Mutants of a nanobody against a bacterial hemerythrin-like domain-containing protein

Target, a bacterial hemerythrin-like domain-containing protein: MPLIEWDENFSVNIDRIDREHRKLIGLINQLHEAMLEQKAQKAMTAIVTEMVDYAQTHFATEELYMEEFRYPDLDLHRVEHQKFIEKTDELRKRVSQGEFVLSLEVMRFLRDWLKGHILGTDKKYAPFLNENGIT

Starting nanobody, numbered sequentially along the chain: EVQLVESGGGLVQAGGSLRLSCAASGFTFSDSIMDWYRQAPGKQRVVVASINSRGRTVYSNSVKGRFTISRDNAKNTVYLQMNSLKPEDTAVYYCAAVDLYDDEVGNNYWGQGTQVTVSS

All structures, and the direction of every change in binding, were computed predictions that were not checked by measurement.

1. The first mutant carried Y59V in CDR2, where the nanobody's Tyr59 had only grazed target Leu64 and Glu68. Predicted affinity fell, and the starting design remained the incumbent. The mutant could not be placed reliably on the target. Such light contacts did not explain the loss, though the aromatic ring may have supported the nanobody's own structure around CDR2.

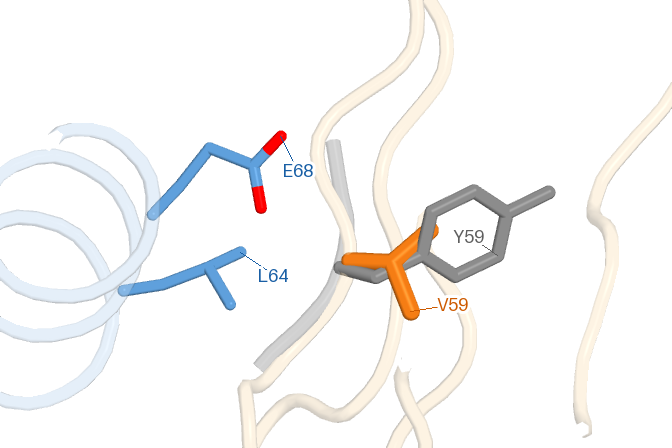
Y59V beside target Leu64 and Glu68, with the old side chain in gray, the new one in orange and the target's residues in blue. These views use one predicted model apiece and draw its polar contacts as dashes; the text goes by what most predictions agree on, which may be fewer bonds.

2. L100M changed a CDR3 leucine that lay at the edge of contact with target Arg19. Predicted binding was improved, and this mutant became the incumbent. Met100 made a hydrogen bond to Arg19 through its backbone. The unbranched, more flexible side chain probably let the loop settle where its main chain could reach the arginine.

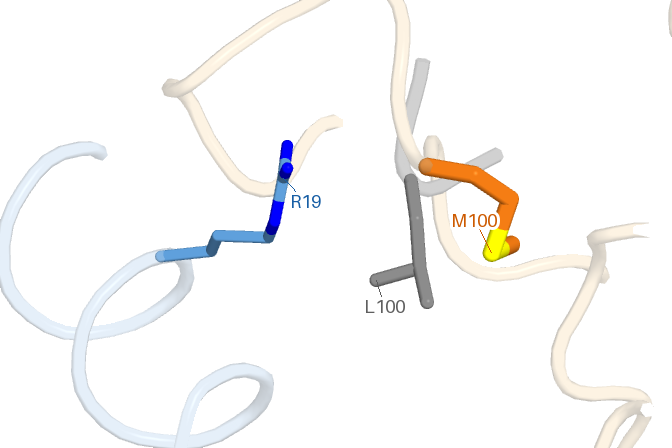
L100M with target Arg19.

3. E104D shortened a CDR3 glutamate that formed a salt bridge with target Arg22. The mutation was predicted to be neutral and was not kept. Asp104 retained the charge but held no lasting contact with the target. The bridge therefore seemed to be worth little, as is common for ion pairs exposed to water.

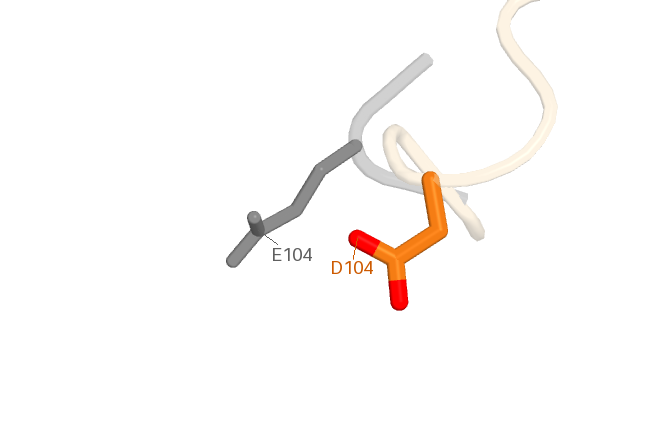
E104D, with the old binder laid onto the new pose and no target residue near enough to draw.

4. E104D was next combined with N107S, also in CDR3. In the incumbent, Glu104 paired with target Arg22 and Asn107 hydrogen-bonded to target Lys23. The modelled interaction got weaker, and the incumbent stood. Asp104 only brushed target Arg19 and Lys23, while Ser107 stayed near Lys23 without the hydrogen bond. Since E104D alone had been neutral, the likelier cause was a serine too short to replace the amide, although the two mutations may have acted together.

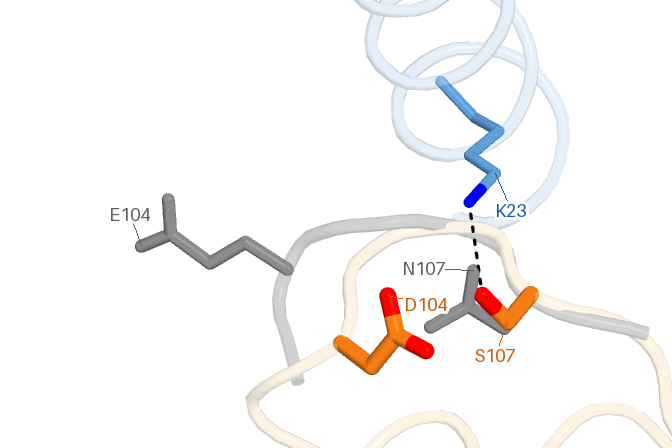
E104D and N107S with target Lys23, the old binder laid onto the new pose.

5. This mutant paired R56W in CDR2 with M100D in CDR3. Arg56 had hydrogen-bonded to the backbone of target loop residues Asn132 and Gly133, and the Met100 backbone to target Arg19. Predicted affinity fell sharply, and neither mutation was kept. No dependable pose emerged. Tryptophan lacks arginine's flexible reach and array of donors, and aspartate lacks methionine's nonpolar surface, so either change could have been responsible.

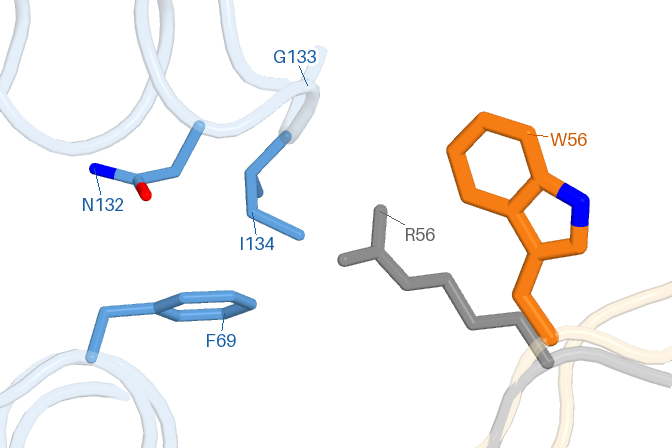
R56W with target Phe69, Asn132, Gly133 and Ile134.

6. G106W replaced a CDR3 glycine whose main chain hydrogen-bonded to the backbone of target Arg19 and to target Tyr54. It was predicted to be strongly deleterious, leaving the incumbent in place. The complex could not be modelled with confidence. With the two backbones so close, there was probably no room for an indole ring.

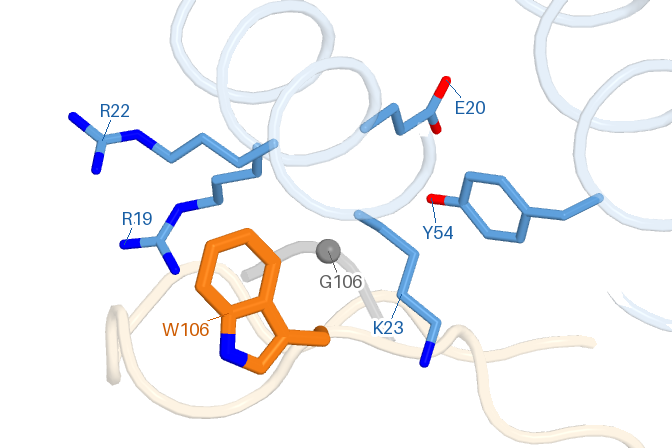
G106W laid onto the earlier design's pose, with target Arg19, Glu20, Arg22, Lys23 and Tyr54.

7. I33L and G106R were made together. Ile33 in CDR1 had rested against target Arg16, and Gly106 had made its main-chain bonds to target Arg19 and Tyr54. Predicted binding was greatly reduced, and the pair was dropped. The mutant's position on the target was uncertain. Bulk at 106 was a plausible cause in view of G106W, but the effect of I33L was not isolated.

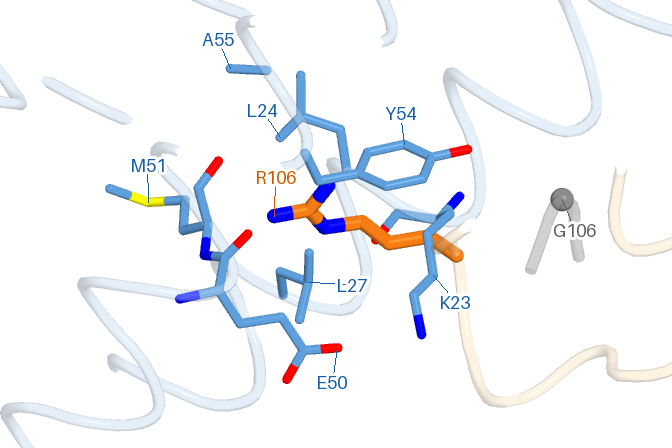
G106R laid onto the earlier design's pose, with target residues including Lys23, Leu27, Glu50 and Tyr54.

8. N108Y altered a CDR3 asparagine that made only glancing contact with target Tyr54 and Thr57. Predicted affinity rose greatly, and the mutation joined L100M in the incumbent. Tyr108 packed against target Glu20, Tyr54 and Thr57 and hydrogen-bonded to Arg16, Glu20 and Thr61. The ring apparently filled space between the target's helices that asparagine had left open, carrying its hydroxyl into a cluster of polar partners.

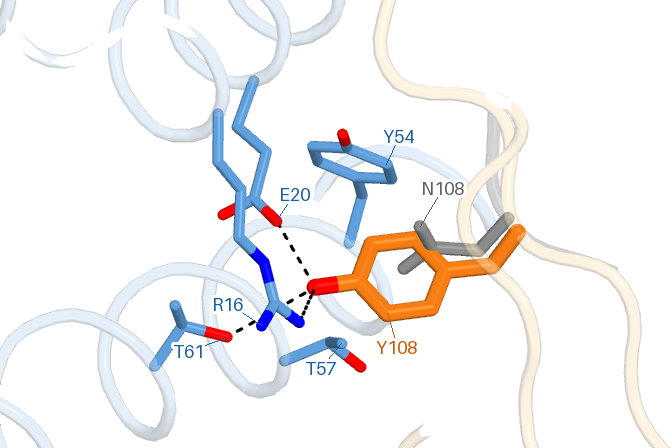
N108Y with target Arg16, Glu20, Tyr54, Thr57 and Thr61.

9. V98E put an acid in place of a CDR3 valine that lightly touched target Arg16. The modelled interaction got much weaker, so valine stayed. Glu98 formed a salt bridge with target Arg19 but also sat close to the like charge of Glu20. Elsewhere, nanobody Tyr37 lost its packing on target Thr57, and Met100 lost both its packing on target Asp15 and its backbone bond to Arg19. Repulsion and a displaced loop probably outweighed the new bridge.

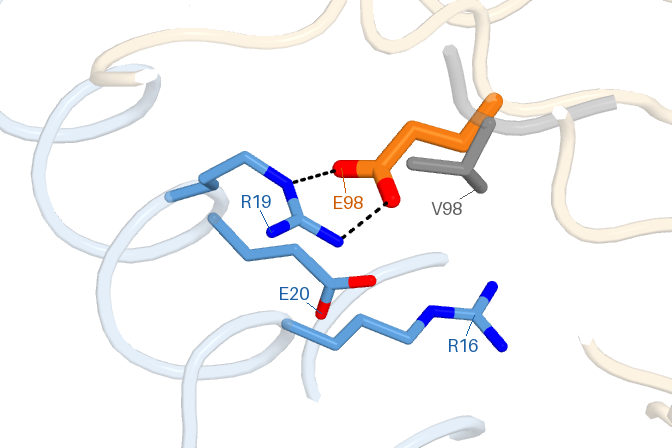
V98E with target Arg16, Arg19 and Glu20.

10. S50E in CDR2 came with D99E in CDR3. Ser50 had hydrogen-bonded to target Arg16, while Asp99 had scarcely reached target Arg19. The pair was expected to reduce affinity and was not carried forward. Glu50 made a salt bridge with Arg16 and both packed against and hydrogen-bonded to target Tyr65, whereas Glu99 remained peripheral. Nanobody Arg56 gained packing on target Ile134 but lost its bond to the Asn132 backbone. These contacts did not clearly explain the result, though the longer residue at 50 may have shifted CDR2.

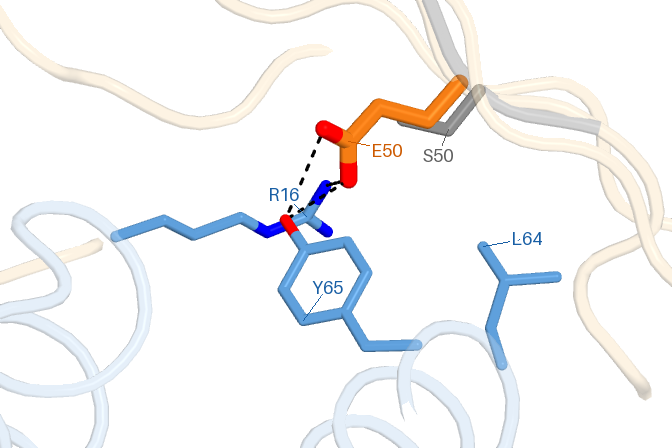
S50E with target Arg16, Leu64 and Tyr65.

11. E104G removed the side chain of Glu104, which in this incumbent only skimmed target Arg19 and Arg22. Predicted binding was unchanged, and the incumbent was retained. Gly104 touched the same residues just as lightly, and the backbone of nanobody Tyr101 gained a hydrogen bond to Arg19. Together with E104D, this suggested that the side chain at 104 contributed little.

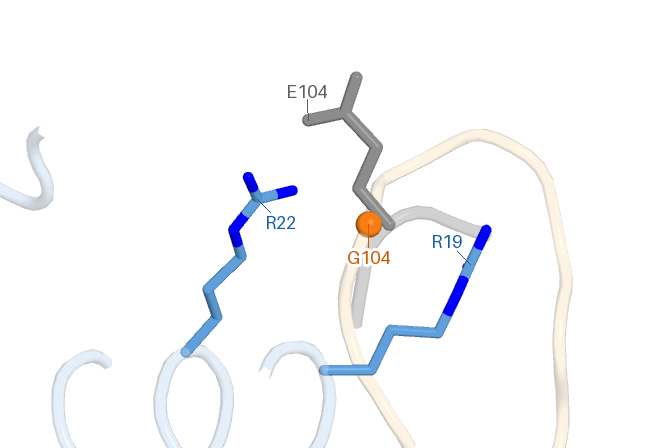
E104G with target Arg19 and Arg22.

12. M100Y changed Met100, which by now packed against target Asp15, Arg16 and Arg19 as well as bonding to Arg19 through its backbone. The mutation was predicted to be deleterious, and methionine was kept. Tyr100 preserved only the packing on Arg19. A rigid ring probably could not follow this surface as a flexible chain had.

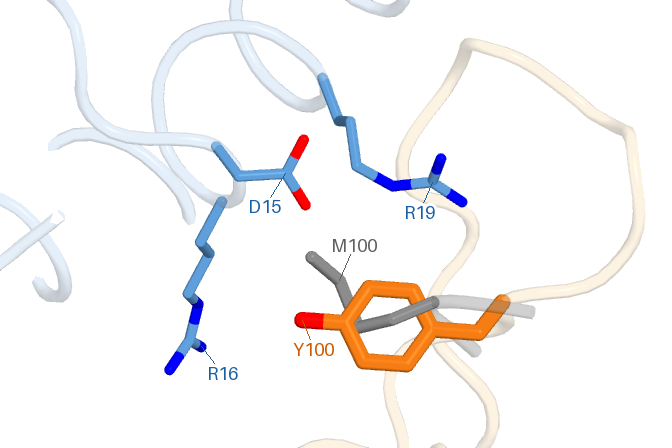
M100Y with target Asp15, Arg16 and Arg19.

13. M100W replaced the same methionine, lying across target Asp15, Arg16 and Arg19, with tryptophan. Predicted affinity fell steeply, and the incumbent held. Trp100 packed against Arg16 and Arg19, but the Asp15 contact and the backbone hydrogen bond were gone. Leucine and tyrosine had also lacked that bond, which suggested that branched or bulky side chains here kept the main chain from its preferred position.

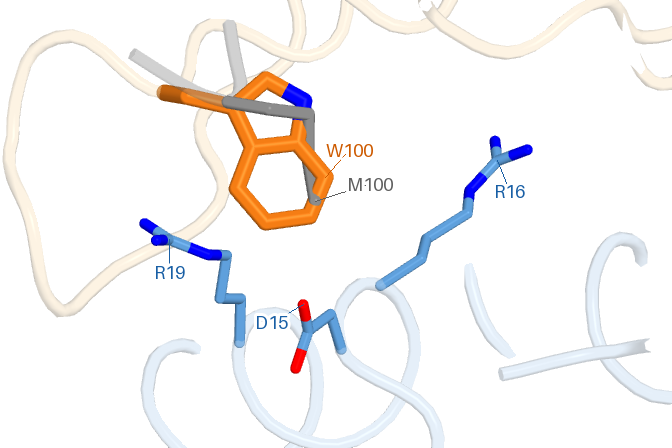
M100W with target Asp15, Arg16 and Arg19.

14. G106L added an aliphatic side chain at Gly106, whose backbone still bonded to target Arg19 and Tyr54. It was expected to reduce affinity greatly and was set aside. Leu106 packed against target Arg19 and Glu20, but neither main-chain hydrogen bond survived. The side chain seemed to prop the loop away from the helix, at a cost that the added packing did not repay.

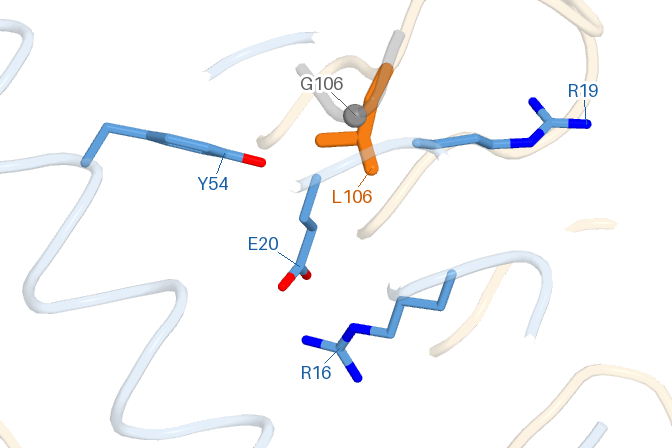
G106L with target Arg16, Arg19, Glu20 and Tyr54.

15. Y108W exchanged one aromatic residue for another. Tyr108 had packed against target Glu20, Tyr54 and Thr57 and hydrogen-bonded to Arg16, Glu20 and Thr61. The modelled interaction got far weaker, and tyrosine remained. Trp108 kept the same packing partners but none of the hydrogen bonds. This pointed to the hydroxyl as a major part of tyrosine's value, since an indole could cover those polar groups without satisfying them.

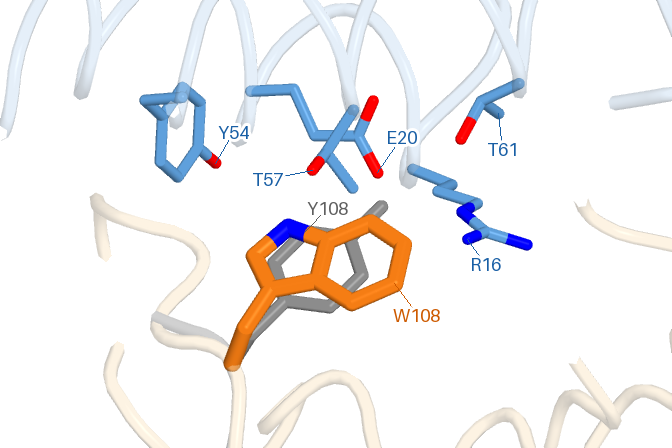
Y108W with target Arg16, Glu20, Tyr54, Thr57 and Thr61.

16. I33D was combined with G106A. Ile33 had packed against target Arg16, and the Gly106 main chain had bonded to the target's Arg19 backbone and to Tyr54. The pair was expected to enhance affinity, and this mutant became the incumbent. Asp33 kept the packing on Arg16 and added a salt bridge. Ala106 retained the bond to Tyr54 and packed against Arg19 in place of the backbone bond. Nanobody Tyr59 gained a main-chain hydrogen bond to target Glu68, while Tyr37 and Met100 lost their packing on target Thr57 and Asp15, respectively. The new charge pair plausibly drove the gain, with a methyl small enough to be tolerated at 106, but neither mutation was tried alone.

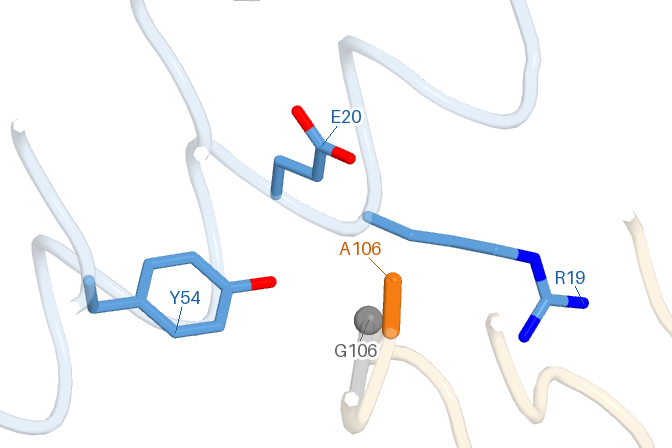
G106A with target Arg19, Glu20 and Tyr54.

The best design overall was mutant 16, which carried I33D, L100M, G106A and N108Y. Its predicted binding was greatly improved over the start, and its interface was modelled with confidence.

Final nanobody: EVQLVESGGGLVQAGGSLRLSCAASGFTFSDSDMDWYRQAPGKQRVVVASINSRGRTVYSNSVKGRFTISRDNAKNTVYLQMNSLKPEDTAVYYCAAVDMYDDEVANYYWGQGTQVTVSS

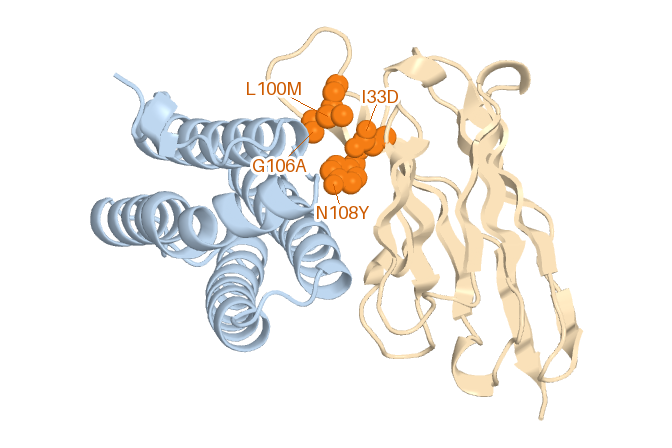
The whole final complex, with the target in pale blue, the nanobody in pale orange and the side chains that differ from the start as orange spheres.

The predictions favored a binder that surrounded target Arg16 with acidic and polar groups and laid CDR3 closely along the helix bearing Arg19 and Glu20. Nanobody Asp33 and Asp35 formed salt bridges with Arg16, and Ser50 hydrogen-bonded to it. The clearest single gain came from tyrosine at 108, with a ring to pack between helices and a hydroxyl for the polar groups there. Position 100 did best with flexible methionine, and 106 with a residue as small as glycine or alanine. Valine was preferred to glutamate at 98, and asparagine probably to serine at 107, whereas 104 accepted both substitutions tried.

Beyond CDR3, the favored design kept Arg56 against the backbone of target Asn132 and Gly133, Tyr59 and Lys64 beside target Glu68, and the nonpolar Val47 and Val58 on the patch around target Leu64. Of these, only Tyr59 was tested on its own. The predictions argued against large side chains at 106, aromatic rings at 100, tryptophan at 108, valine at 59 and an acid at 98 next to target Glu20. An extra salt bridge or more packing surface was not enough in itself, and several mutants that gained such contacts while losing existing hydrogen bonds were predicted to bind more weakly.